A phenylalanine sits at the end of a helix in the target, small ribosomal subunit protein bS6 from Candidatus Roizmanbacteria, where an antibody Fv is modelled against it. All structures and binding outcomes here come from computation, not measurement.

Target: MNNYEITFLLEDSKHTETIKKVIVELAGKVIEEKHWGKQSLVYPINKILVADYFTWKIQLAKDKLSGLKKTLNFDNHIIRFLLLKKEES

Starting antibody: VH: QVQLKESGPGLVAPSQSLSITCTVSGLSLSSYDMNWVRQPPGKGLEWLGMIDPLGKETYNSTLKSRLSISKDNSKSQIFLKMNSLQTIDDARYYCVRAGIVFYAMEYWGQGTLVTVSA VL: QAVVTQESALTTSPGETVTLTCRSSTGAITDDELVNWVQEKPDHLFTGLIGAVDDRFPGVPARFSGSLIGDKAALTITGAQTEDEAIYFCALGYNRLWVFGGGTKLTVL

Numbering runs sequentially along each chain. Every design is made from the running best and compared with it.

Heavy-chain S30 has no steady target contact, while light-chain R96 lies against target F74 and N76. Is swapping S to T at position 30 and R to K at position 96 harmful or helpful? Helpful, the prediction says, and both swaps carry forward. T30 makes a backbone hydrogen bond to target K21, and K96 keeps the arginine's partners and charge. Either swap could be responsible.

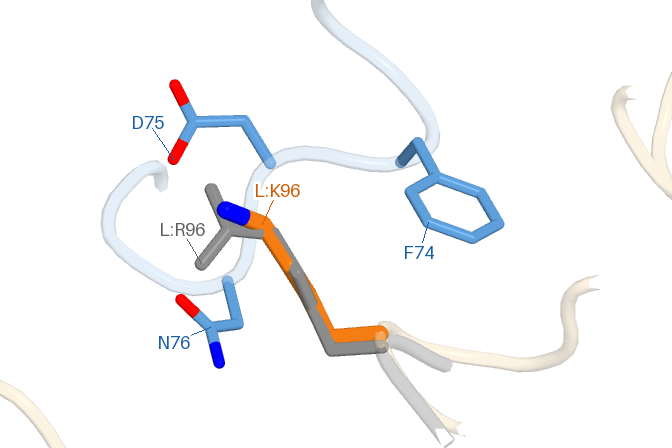
Light-chain R to K at position 96 near target F74, D75 and N76, with the old side chain gray, the new orange and target residues blue. Throughout, dashed lines are the polar contacts of just the one model drawn; a bond that most other predictions lack is treated as absent in the text.

Heavy-chain L54 touches target K14, H15 and H77, and light-chain W98 meets target F74. Does swapping L to D at position 54 and W to M at position 98 improve on the running best? No, it is a large predicted step backward. No reliable bound structure emerges, so the cause is uncertain, though both swaps shrink a nonpolar contact surface.

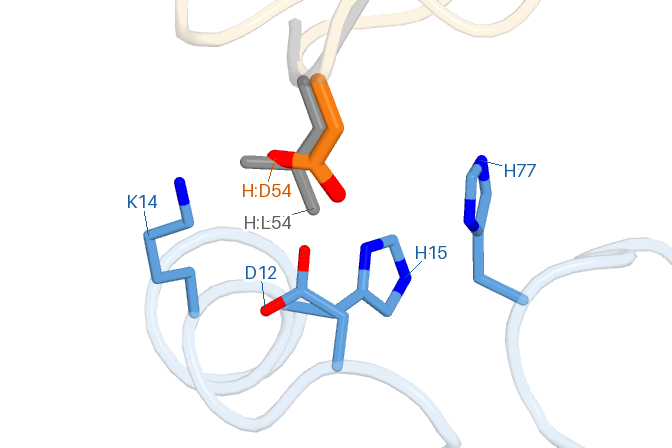
Heavy-chain L to D at position 54, with target D12, K14, H15 and H77.

Heavy-chain F102 rests on target G67 and K70, with a backbone hydrogen bond to T71. Does F to Y at position 102 loosen the hold? No, the modelled hold becomes firmer, and tyrosine stays. It keeps the same contacts, while heavy-chain S31 settles against target K21. The added hydroxyl may suit a partly exposed position, but it has no evident partner.

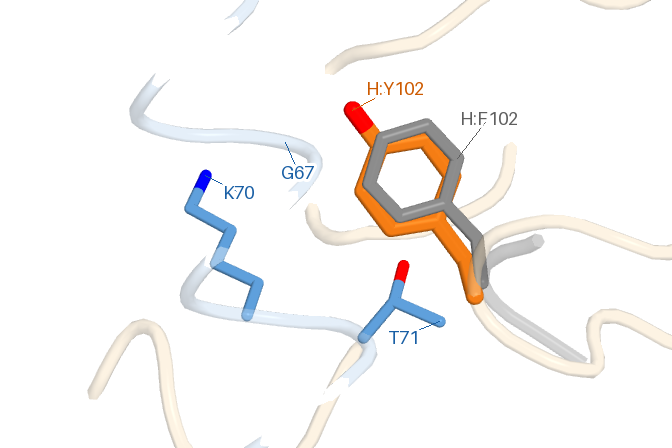
Heavy-chain F to Y at position 102, with target G67, K70 and T71.

Heavy-chain L54 now touches target D12, K14, H15 and H77; light-chain V53 has no lasting contact. Should I expect L to E at position 54, with V to L at position 53, to leave binding intact or change it? Expect a change, much for the worse. E54 hydrogen-bonds to target H15, T18 and H77, L53 grazes target K70, and heavy-chain S31 loses target K21. The new bonds may not repay the cost of stripping water from a carboxylate.

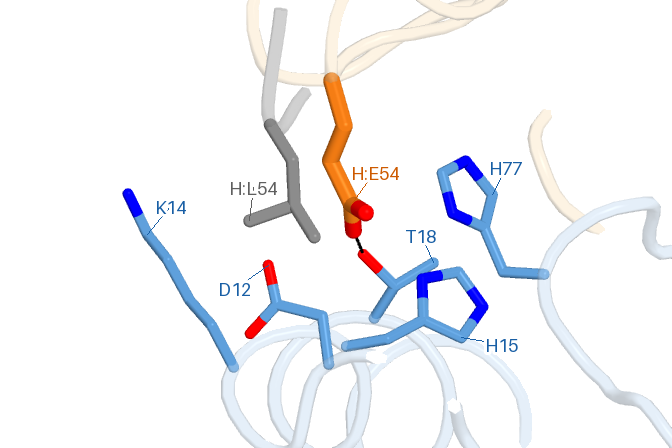
Heavy-chain L to E at position 54, with target D12, K14, H15, T18 and H77.

Is heavy-chain L to F at position 54, in that same nook of target D12, K14, H15 and H77, a gain-of-affinity swap? No, predicted affinity falls sharply. The ring lies against target K14 and E17, abandoning both histidines. This lone swap suggests that shape matters here as well as nonpolar character.

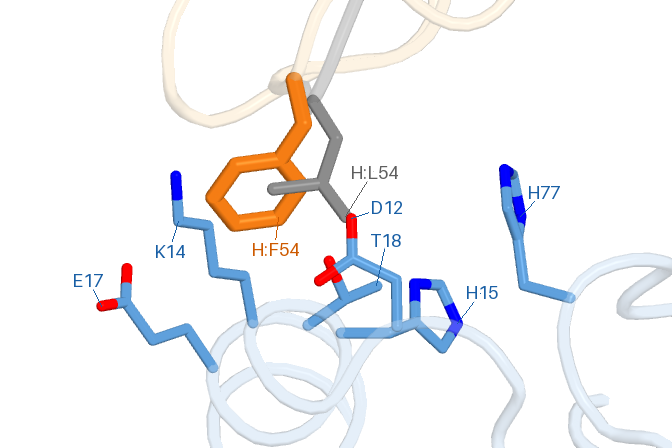
Heavy-chain L to F at position 54, with target D12, K14, H15, E17, T18 and H77.

Light-chain Y94 just brushes target F74. Is Y to I at position 94 harmful or helpful? Harmful, by the prediction. Isoleucine makes no steady contact, and heavy-chain S31 and I100 lose packing against target K21 and E25, respectively. The tyrosine may help position the antibody beyond its own faint contact.

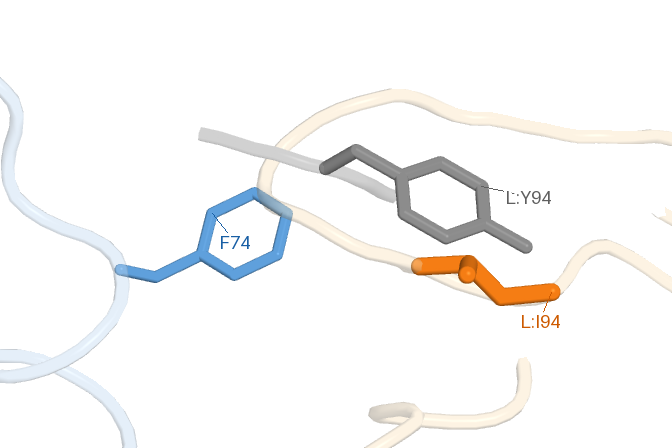
Light-chain Y to I at position 94, with target F74.

Heavy-chain S31 touches and hydrogen-bonds to target K21. Is S to D at position 31 an improvement over the running best? No, it is predicted to be on par, and serine stays. Aspartate forms a salt bridge with K21, but an exposed ion pair may be worth little more than the interactions it replaces.

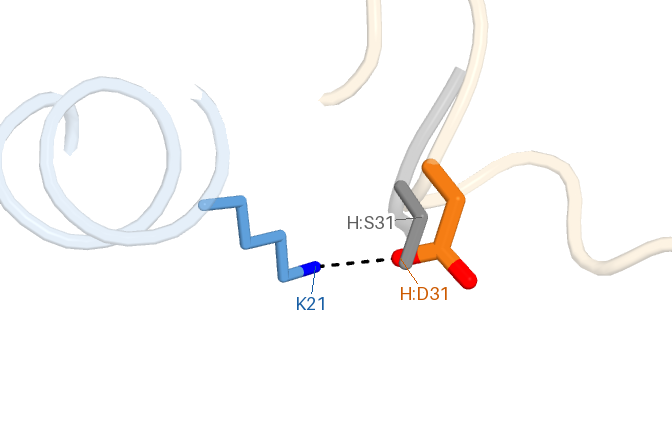
Heavy-chain S to D at position 31, with target K21.

Heavy-chain Y102 covers target G67 and K70 and bonds to T71, while light-chain V53 stands clear. Does Y to G at position 102, with V to L at position 53, weaken the hold? Yes, the computed hold is greatly reduced. Glycine keeps only the backbone bond to T71. L53 skims K70, and heavy-chain I100 loses target E25. Lost ring packing may contribute, though the swaps are not separated.

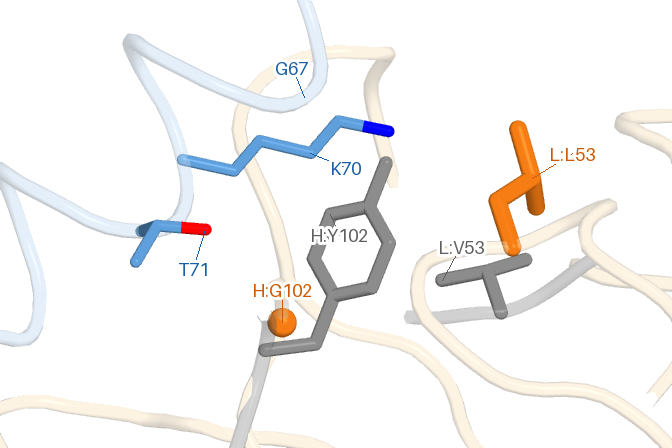
Heavy-chain Y to G at position 102 and light-chain V to L at position 53, with target G67, K70 and T71.

Heavy-chain D52 sits against target H77 and hydrogen-bonds to it. Should I expect D to Y at position 52 to preserve binding or change it? Expect a change, far for the worse. The model finds no convincing complex. A bulky ring probably cannot replace a short hydrogen-bond acceptor beside this histidine.

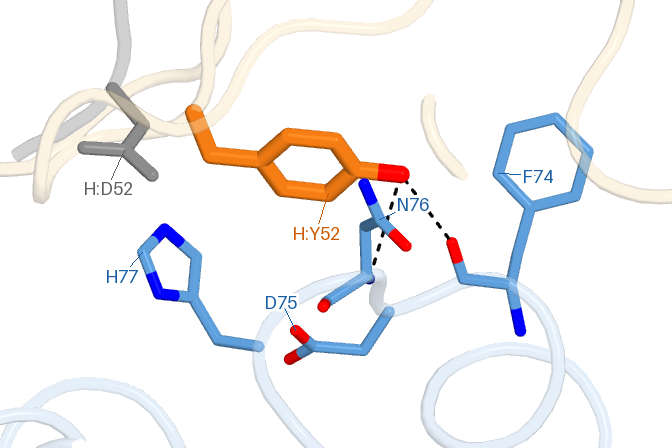
Heavy-chain D to Y at position 52, with target F74, D75, N76 and H77.

Neither heavy-chain D33 nor light-chain V53 steadily contacts the target. Do D to H at position 33 and V to L at position 53 together gain affinity? Yes, predicted affinity improves, and both enter the running best. H33 brushes target T18, and L53 brushes target K70. Heavy-chain Y103 gains target T18 and V22, and heavy-chain M50 reaches target F74. Removing a charge may let neighbors pack closer, but neither swap is tested alone.

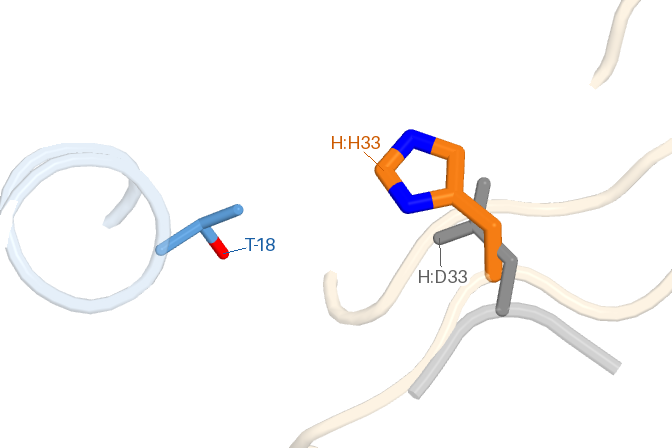
Heavy-chain D to H at position 33, with target T18.

Heavy-chain L54 still meets target D12, K14, H15 and H77, and heavy-chain Y102 meets target G67 and T71. Is swapping L to E at position 54 and Y to G at position 102 harmful or helpful? Harmful, according to the model. E54 hydrogen-bonds to H15 and T18 but leaves D12 and K14, while G102 retains only the T71 backbone bond. Again, new polar bonds do not appear to make up for lost packing.

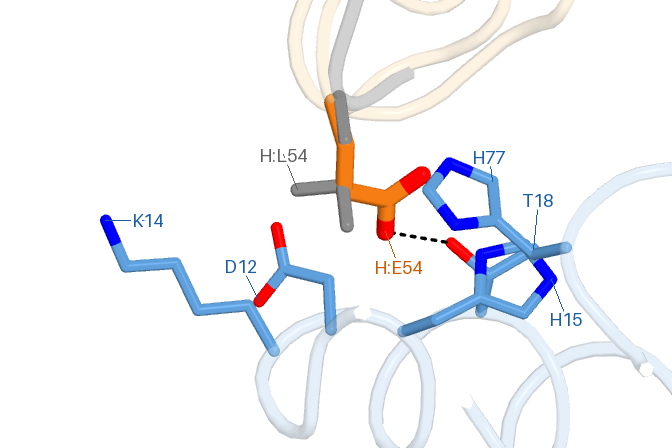
Heavy-chain L to E at position 54, with target D12, K14, H15, T18 and H77.

Heavy-chain I100 lies along target K21, V22 and E25. Does I to V at position 100 improve on the running best? No, the two are predicted to be level, and isoleucine stays. Valine reaches the same residues, so the extra carbon seems dispensable.

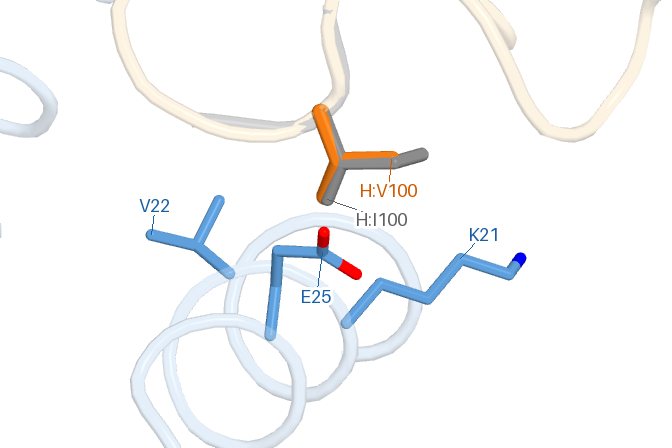
Heavy-chain I to V at position 100, with target K21, V22 and E25.

Heavy-chain G99 has no stable contact, while heavy-chain Y102 touches target G67 and bonds to T71. Does G to T at position 99, with Y to G at position 102, reduce the hold? No, the modelled hold is about the same, and neither swap is kept. The T71 bond survives, T99 makes no steady contact, and heavy-chain Y103 loses target T18 and V22. The contacts do not explain this tolerance, but the ring at 102 is apparently not always needed.

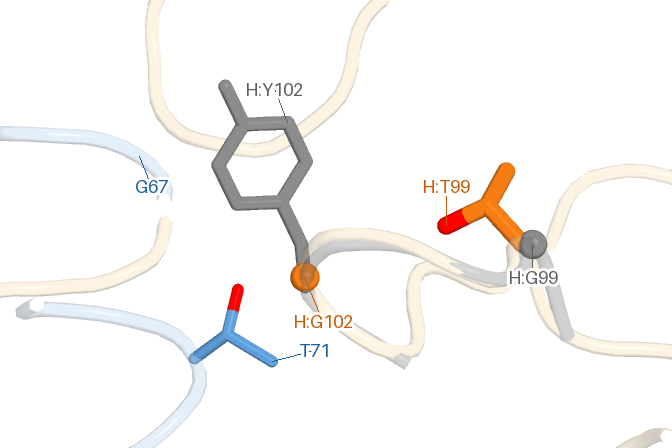
Heavy-chain Y to G at position 102 and G to T at position 99, with target G67 and T71.

Light-chain L34 spans target K70 and F74, and light-chain G93 grazes F74. Should I expect L to I at position 34, with G to A at position 93, to leave binding intact? Expect it to stay intact, so the running best stands. I34 keeps both partners and A93 presses against F74, suggesting room for small nonpolar changes.

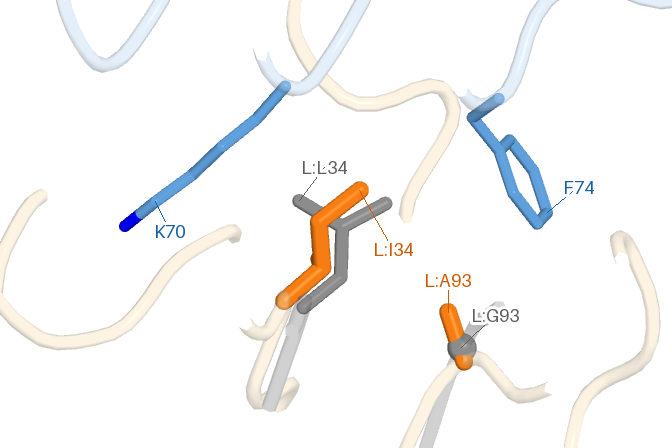
Light-chain L to I at position 34 and G to A at position 93, with target K70 and F74.

Light-chain D31 holds target K70 through a salt bridge and a backbone hydrogen bond, while light-chain L53 skims it. Do D to E at position 31 and L to M at position 53 raise affinity? No, predicted affinity is essentially unchanged, and neither is adopted. E31 keeps only the backbone bond and M53 stays marginal, so the salt bridge may add little.

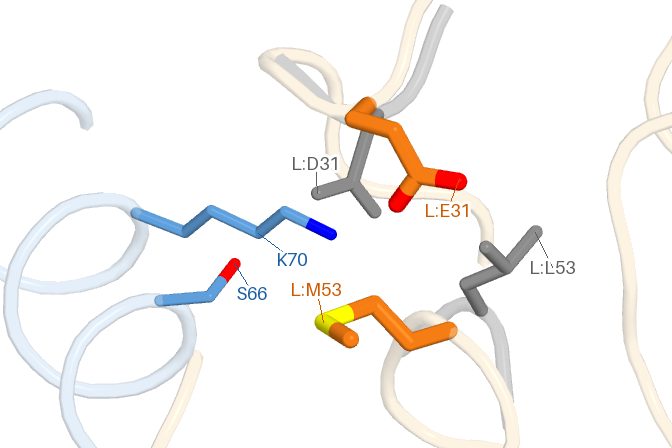
Light-chain D to E at position 31 and L to M at position 53, with target S66 and K70.

Heavy-chain S31 touches and bonds to target K21, and light-chain G93 lightly meets target F74. Is swapping S to Y at position 31 and G to E at position 93 harmful or helpful? Very harmful, the model predicts. Y31 lies on target E17 and K21 without the hydrogen bond, and E93 abuts F74. Heavy-chain K56 and T58 lose their bonds to target N76. Added bulk or a charge against the ring could be responsible.

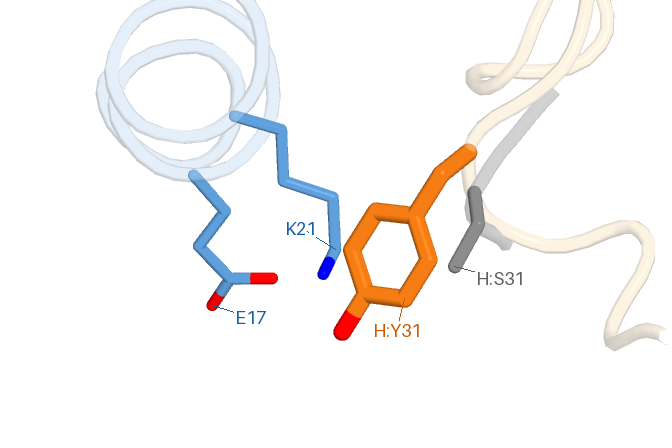
Heavy-chain S to Y at position 31, with target E17 and K21.

The best design overall carries heavy-chain T30, H33 and Y102 with light-chain L53 and K96. It is predicted to bind far better than the start, through a confidently modelled interface.

Final antibody: VH: QVQLKESGPGLVAPSQSLSITCTVSGLSLTSYHMNWVRQPPGKGLEWLGMIDPLGKETYNSTLKSRLSISKDNSKSQIFLKMNSLQTIDDARYYCVRAGIVYYAMEYWGQGTLVTVSA VL: QAVVTQESALTTSPGETVTLTCRSSTGAITDDELVNWVQEKPDHLFTGLIGALDDRFPGVPARFSGSLIGDKAALTITGAQTEDEAIYFCALGYNKLWVFGGGTKLTVL

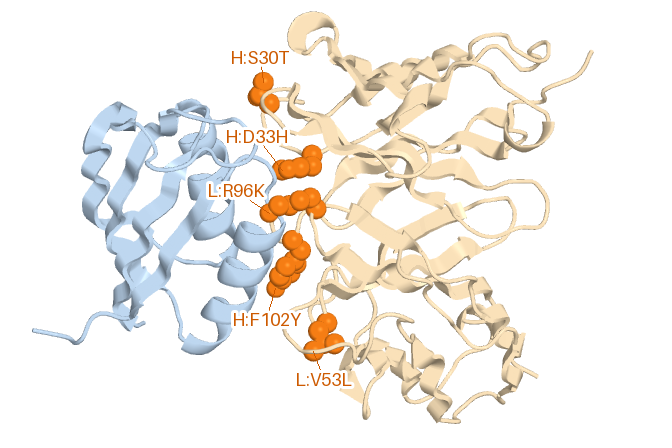
The final complex, with the target pale blue, the antibody pale orange and side chains that differ from the start as orange spheres.

What does this target want from a binder? The predictions favor surrounding target F74 with nonpolar surface, supplied by heavy-chain M50 and Y103 and light-chain L34, W98 and the stem of K96. Target H77 suits a short acceptor at heavy-chain 52 and leucine at heavy-chain 54. The helix bearing target K21, V22 and E25 takes a branched nonpolar residue at heavy-chain 100 and a small polar one at heavy-chain 31. Heavy-chain 102 bonds to target T71 through the backbone, with tyrosine preferred to phenylalanine.

The predictions disfavor acids or phenylalanine at heavy-chain 54, tyrosine at heavy-chain 52 and isoleucine in place of light-chain Y94. Bulk at heavy-chain 31 combined with charge at light-chain 93 also fares badly, and salt bridges to target K21 and K70 show no clear predicted advantage.